The target was a carbohydrate binding module xylan-binding domain-containing protein from Deinococcus.

Target sequence: MTNPRRTARVPHTLLGLLTALVLAGCGSPAVTPASEDLQLEATQAELMVAVTPQQVGQPRPFEGSQVIMDPGASGGSAVILLSTHQTVTFKLPNNLKAQEYTVSIVGRGEQYMGPPQVSLSSVDGPDRIVTLDNTQYEKRSFGRMQLSPGGTITLTFVNDLYNEATKQDRNAVVDYLQINQSKSGK

Starting minibinder: RRRRRLARMIDQQTRFLQNHPYSPRFIRYLKRNAREARDAFSDDWSRRLLSRFLRFLERAERRARR

A model of the two together, with the target as the first chain:
Amino acid sequence: MTNPRRTARVPHTLLGLLTALVLAGCGSPAVTPASEDLQLEATQAELMVAVTPQQVGQPRPFEGSQVIMDPGASGGSAVILLSTHQTVTFKLPNNLKAQEYTVSIVGRGEQYMGPPQVSLSSVDGPDRIVTLDNTQYEKRSFGRMQLSPGGTITLTFVNDLYNEATKQDRNAVVDYLQINQSKSGK
Amino acid sequence: RRRRRLARMIDQQTRFLQNHPYSPRFIRYLKRNAREARDAFSDDWSRRLLSRFLRFLERAERRARR
Repeated sequence: MTNPRRTARVPHTLLGLLTALVLAGCGSPAVTPASEDLQLEATQAELMVAVTPQQVGQPRPFEGSQVIMDPGASGGSAVILLSTHQTVTFKLPNNLKAQEYTVSIVGRGEQYMGPPQVSLSSVDGPDRIVTLDNTQYEKRSFGRMQLSPGGTITLTFVNDLYNEATKQDRNAVVDYLQINQSKSGK
Repeated sequence: RRRRRLARMIDQQTRFLQNHPYSPRFIRYLKRNAREARDAFSDDWSRRLLSRFLRFLERAERRARR
């Protein structure tokens, strides 16, 4: 999508959208929709930091990825990846049909000397990378991949950069993972 | 209704901090977000709620430095 050049940026904290989301979750258990689309909220995922081989056996405080308030996110919260190797791991439903899906992140990037990058990994596929050069939430595709019921998808922040003196930081912010059935129409 | 959404988000953030380890860097990030949010609200109730949350975050930051 091509943005026309604009001289003003929109503040993230300004609630210019008077959208009262009437989709109040009814408090019922999560129901898999009858449709092929699935949304997995990052705030409901496993928030961790990847353990390197050098860290095995060492006592460390684990500061995984973190929940933040964000009015622009669905439900008002999102997960921030502040440091390289912080992860969000989504569990796929046990009743998911084993087939090909398109997998996308809905997220945004906080820019500092370039955009954050998020790697997707799963059990059976090669790693895929998405660049979040968008400062507002957008859908970015990891492409098509085979998914199996009960599996996992892990998003990993790979290119942290920050400046301690100025407090500027490159961060990835994840709202949810979008999983769509691939259409077979070709 | 916006007031209830803000209170829920703050409560959720508070519960997350109470149940997970955190760093001073993360608290500084949250303080920046909370200040920006407060500057965006014009009503006294929301601004006071966010000011109280900022004081909580300052205490959380001190705990993380120990």

All structures and effects on binding described here were computed predictions, not measurements.

Trial 1 changed binder Leu30 to Ala, and predicted binding was weaker. Leu30, in helix 2, had only grazed target Ile68, and the mutant had no reliable placement on the target. So small a contact did not explain the loss, though the leucine may have supported the binder's own fold.

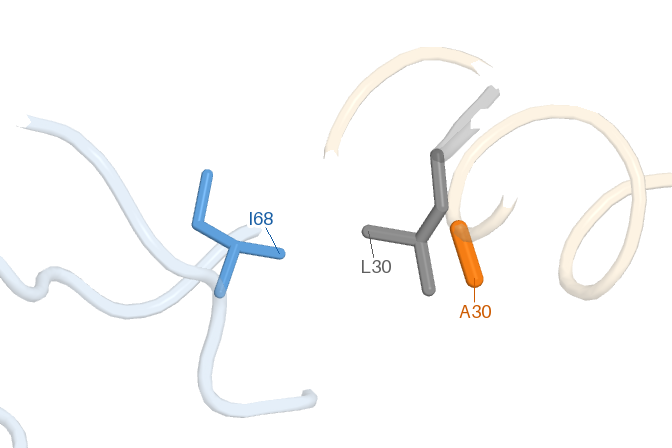
Leu30 to Ala near target Ile68, with the old side chain gray, the new one orange and target residues blue. The close-ups each come from a single predicted structure, whose polar contacts are dashed; the description keeps to bonds found in a majority of the models.

Trial 2 combined Phe16 to Leu, Pro21 to Ala and Tyr29 to Met, giving a poorer predicted binder. Phe16 in helix 1 had rested on target Gln66 and Val67, while loop residue Pro21 had brushed target Phe62 and Gln66. Tyr29 in helix 2 had covered target Ile68, Ile80 and Leu82 and hydrogen-bonded to Glu110. Methionine lacks both the ring and the hydroxyl, a plausible cost, but the complex became uncertain and no single mutation could be blamed.

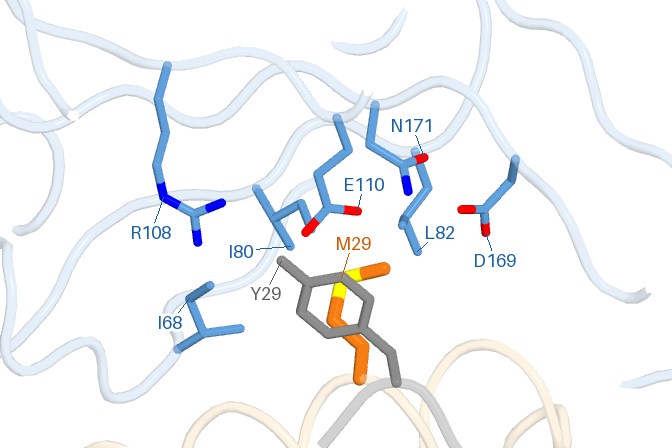
Tyr29 to Met, with target Ile68, Ile80, Leu82 and Glu110.

In trial 3, Arg1 to Ser, Tyr29 to Arg and Glu36 to Gln were predicted to impair binding greatly. No dependable binding mode emerged. Neither Arg1 nor Glu36 had held a lasting target contact, so suspicion fell on the tyrosine.

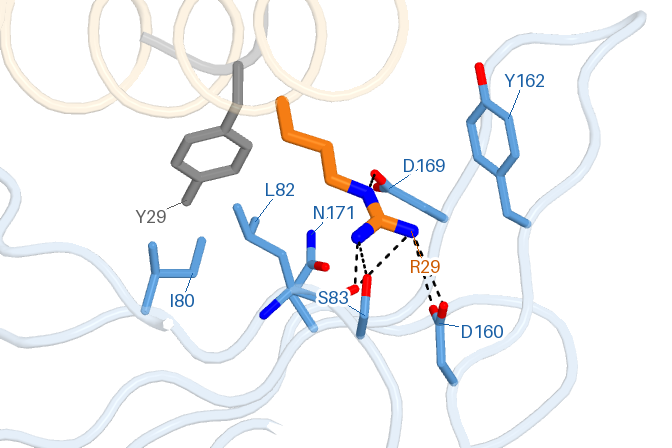
Tyr29 to Arg, with target Ile80, Leu82, Asp160 and Asp169.

Trial 4 made Tyr29 to Arg alone, which was computed to be unfavorable, though less so than the triple mutation. The docking was again uncertain. Arginine could in principle pair with target Glu110, but a flexible, charged side chain was probably a poor cover for the hydrophobic patch of Ile68, Ile80 and Leu82.

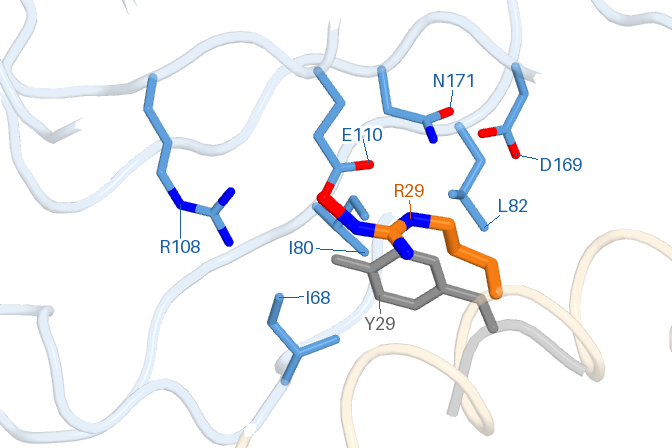
Tyr29 to Arg, with target Ile68, Ile80, Leu82 and Glu110.

Trial 5 changed Phe26 to Ser, and predicted binding was stronger. This helix 2 phenylalanine had lain against target Gln66, Ile68 and Leu82, whereas serine hydrogen-bonded to target Glu63. Binder Gln13 also gained packing on target Val67, while binder Arg32 lost its salt bridge to target Glu110. A small hydroxyl side chain seemed to suit this spot beside an acidic loop better than a bulky ring. The mutant became the best design so far.

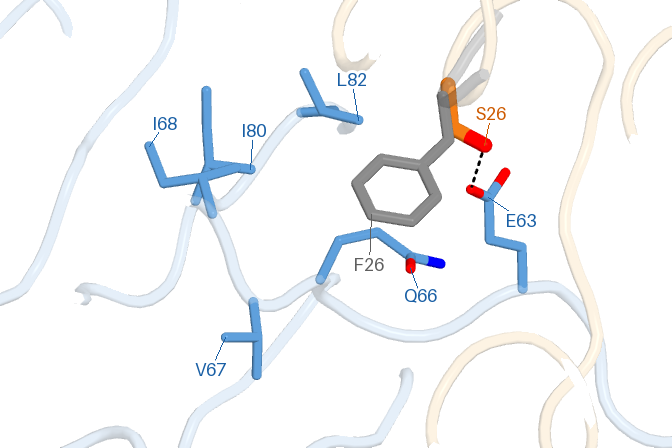
Phe26 to Ser, with target Glu63, Gln66, Ile68 and Leu82.

Trial 6 paired Arg8 to Phe with Arg32 to Tyr and was expected to hurt binding badly. Arg8 in helix 1 had no persistent partner, and Arg32 in helix 2 had only skimmed target Lys167 and Asp169. The mutant could not be placed with confidence, a result those faint contacts did not account for.

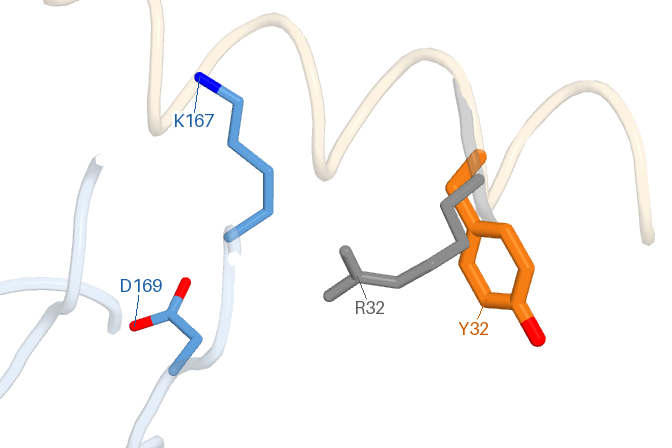
Arg32 to Tyr, with target Lys167 and Asp169.

With Phe16 to Val and Tyr29 to Phe in trial 7, predicted binding was much weaker. Phe16 had been lying on target Leu47 and Gln66, and valine is both shorter and less suited to a helix. Phe29 kept the ring but lacked the hydroxyl that had bonded to target Glu110. Either mutation might explain why no clear binding mode remained.

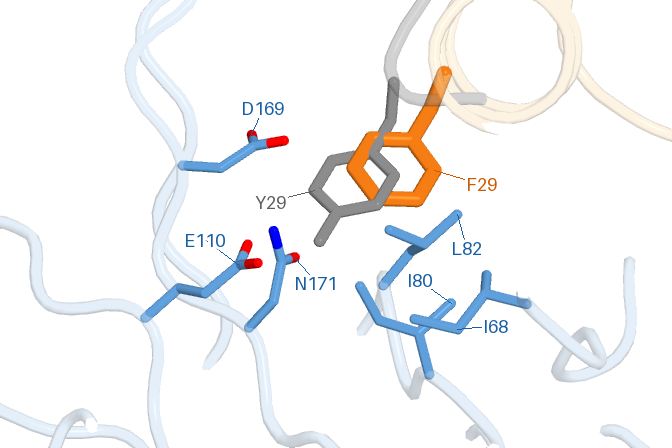
Tyr29 to Phe, with target Ile68, Ile80, Leu82 and Glu110.

Trial 8 introduced Met9 to Leu, Phe16 to Gln and Ser26 to Asp, producing a far poorer predicted binder. In helix 1, Leu9 kept methionine's contact with target Met69 but not Gly76, and Gln16 lost the packing on target Leu47 and Gln66. Asp26 lay against target Leu82 instead of bonding to Glu63. Binder Ser23 also lost its hydrogen bond to that glutamate, although binder Tyr22 gained packing on target Gln66. Repulsion between Asp26 and target Glu63 was a reasonable but unisolated explanation.

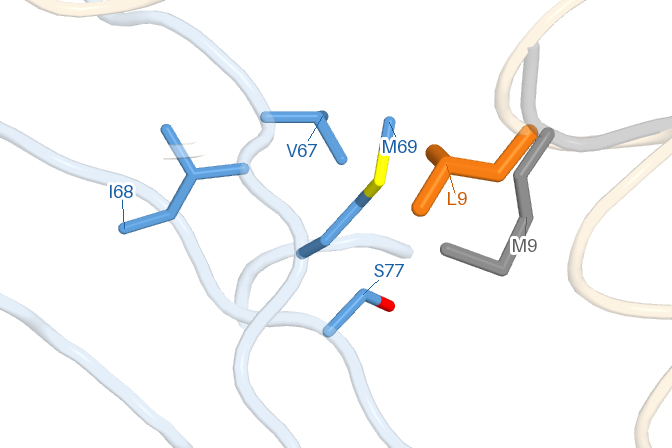
Met9 to Leu, with target Val67, Ile68, Met69 and Ser77, and the old binder overlaid on the new pose.

Trial 9 tested Leu17 to Met, Tyr22 to Phe and Phe41 to Tyr, together computed to be unfavorable. Met17 in helix 1 lost leucine's faint touch on target Gln66. In the adjoining loop, Phe22 settled on target Gln66, where tyrosine had only brushed it and Glu63. Position 41 stayed clear of the target. These small shifts offered no evident cause.

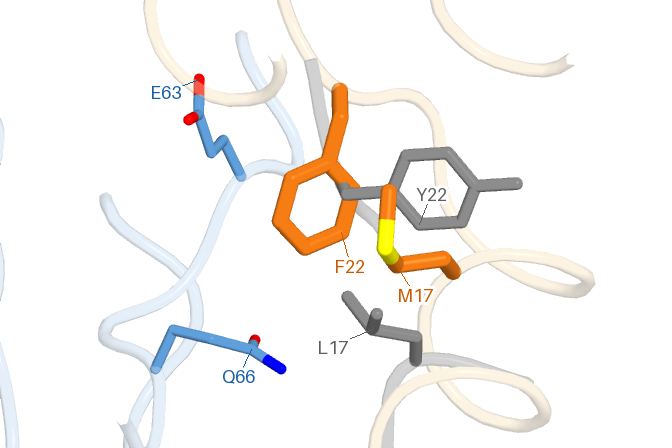
Tyr22 to Phe and Leu17 to Met, with target Glu63 and Gln66.

In trial 10, Met9 to Val, Phe16 to Ser and Tyr22 to Pro were predicted to improve binding. Val9 retained target Met69 and exchanged Gly76 for Ser77. Ser16 only grazed target Leu47, Ser65 and Gln66, so a ring there was dispensable in this combination. Pro22 kept light contact with target Glu63 and Gln66, and binder Gln12 gained packing on target Thr43. Smaller side chains may have eased the fit of helix 1, or proline may have stiffened the loop. All three mutations were carried forward.

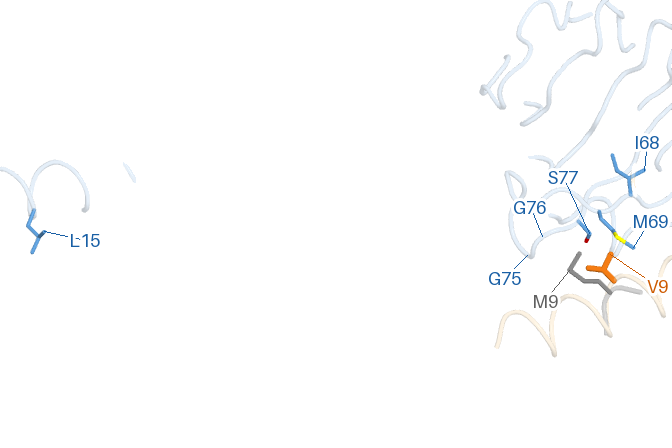
Met9 to Val, with target Ile68, Met69, Gly76 and Ser77.

Trial 11 combined Arg5 to Gln, Arg25 to Met and Phe53 to Met, and predicted binding was far weaker. Arg25 in helix 2 had formed salt bridges with target Asp160 and Asp169 and hydrogen bonds to Ser83 and the Leu82 backbone. Methionine preserved only its packing on target Tyr162. Gln5 lost contact with target Gly75, and Met53 with target Met69. The binder shifted, bringing its Ala40 and Phe41 onto target Pro71 and pulling its Val9 off target Met69 and Ser77. Leaving the acidic site without a positive partner was the likeliest cause, though it was not tested alone.

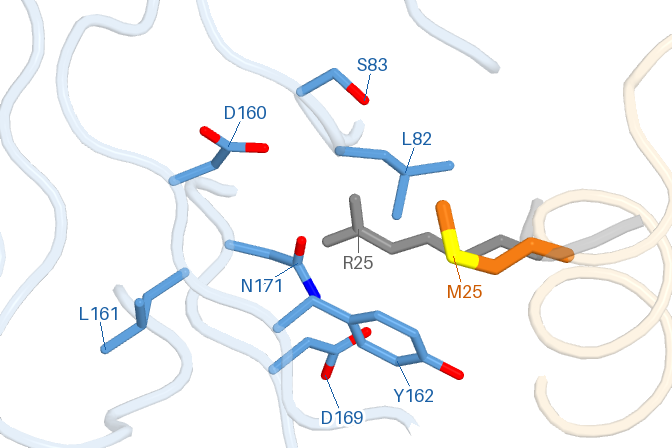
Arg25 to Met, with target Leu82, Ser83, Asp160, Tyr162 and Asp169.

Trial 12 changed Phe53 to His, which was expected to help binding. The helix 3 phenylalanine had touched target Met69, but histidine made no lasting target contact. Instead, binder Leu6 reached target Met69, Val9 met target Val67, and Ser16 hydrogen-bonded to target Gln66. Binder Val9, Ile10 and Gln12 lost contacts with target Ser77, Met69 and Thr43, respectively. The benefit appeared indirect, perhaps from helix 1 reseating along the target strand. His53 joined the best design so far.

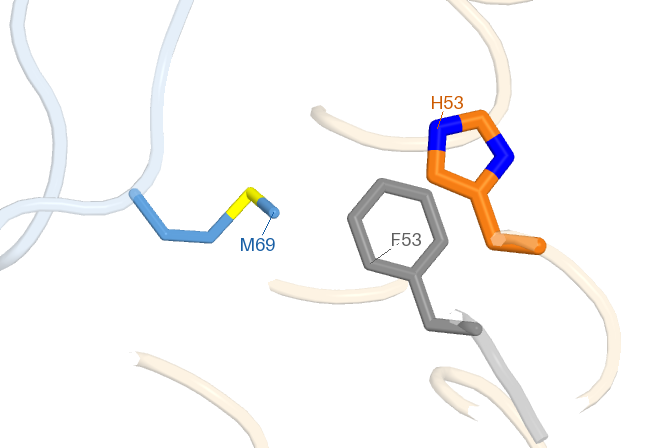
Phe53 to His, with target Met69.

Trial 13, Arg1 to Ser with Gln12 to Thr, gave a better predicted binder. Position 1 remained free of the target, and Thr12 in helix 1 lay on target Val67 as glutamine had. Threonine's methyl group might suit that valine, but the unchanged contacts left the gain unexplained. Both mutations were kept.

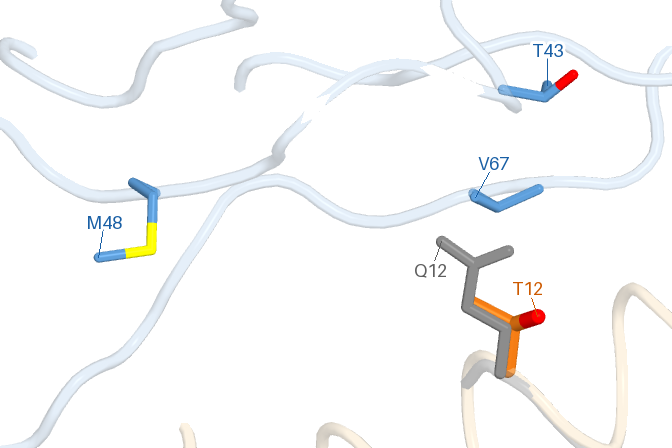
Gln12 to Thr, with target Thr43, Met48 and Val67.

Trial 14 changed Gln18 to Arg and left predicted binding about the same. Neither side chain at this helix 1 position engaged the target, so the added charge presumably had no partner. It was not carried forward.

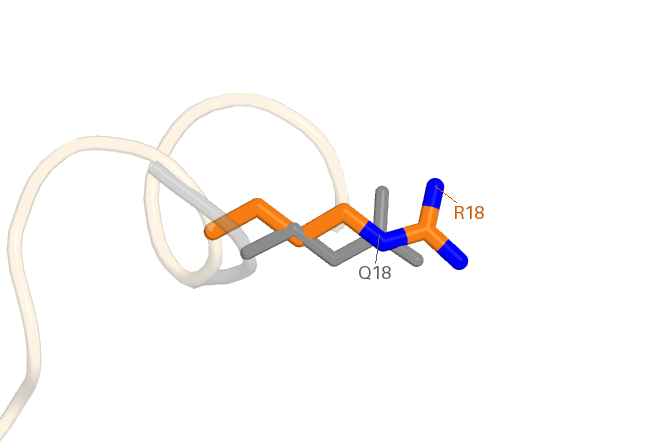
Gln18 to Arg, with no target residue close enough to draw.

In trial 15, Arg2 to Ala, Arg8 to Ala and Arg55 to Ala were computed to be roughly neutral. Only Arg8 had approached the target, lightly touching Gln44, and none of the alanines made steady contact. These peripheral charges seemed dispensable, and the best design so far stood.

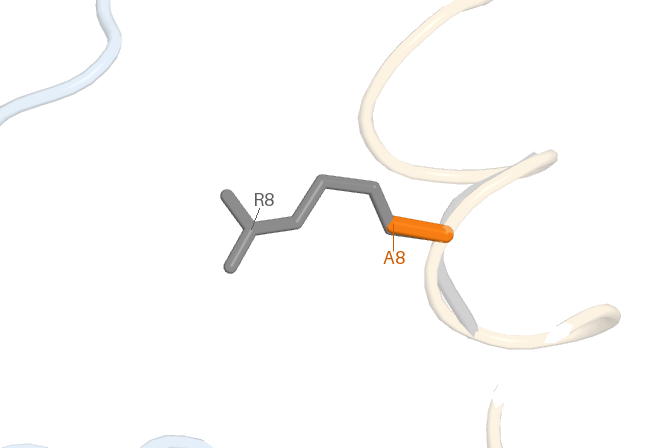
Arg8 to Ala, with the old binder overlaid on the new pose and no target residue close enough to draw.

The overall best came from trial 13 and carried Ser1, Val9, Thr12, Ser16, Pro22, Ser26 and His53. It was a far better predicted binder than the start, with a confidently modelled interface.

Final sequence: SRRRRLARVIDTQTRSLQNHPPSPRSIRYLKRNAREARDAFSDDWSRRLLSRHLRFLERAERRARR

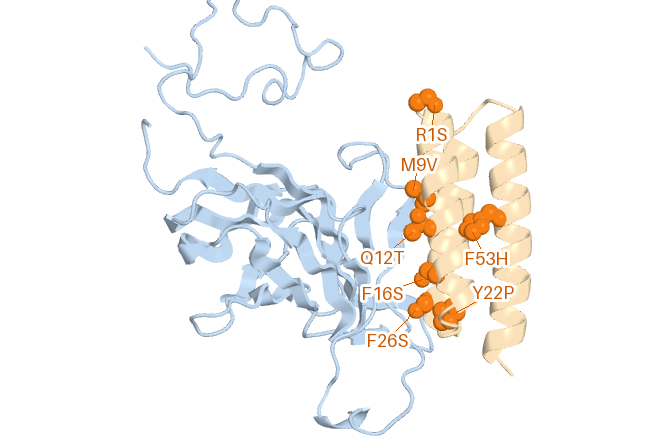
The final complex, with the target pale blue, the binder pale orange and side chains that differ from the start as orange spheres.

The predictions favored a binder anchored by helix 2. Tyr29 supplied a ring for target Ile68, Ile80 and Leu82 and a hydroxyl for Glu110. Arg25 supplied positive charge for target Asp160 and Asp169, Arg28 paired with target Glu164, and Leu30 rested on target Gln66. Small hydroxyl side chains at binder positions 23 and 26 suited target Glu63. Along the target strand from Gln66 to Met69, the preferred arrangement had hydrophobic Leu6 and Val9, compact Thr12, and hydrogen bonds from Gln13 and Ser16, with no need for helix 3 to make contact.

The clearest things to avoid were arginine at binder position 29, alanine at 30, and phenylalanine at 26 or 53. On the evidence of combined mutations only, the predictions also disfavored other replacements of Tyr29, loss of the charge at 25, an acid at 26, and aromatic residues at 8 and 32.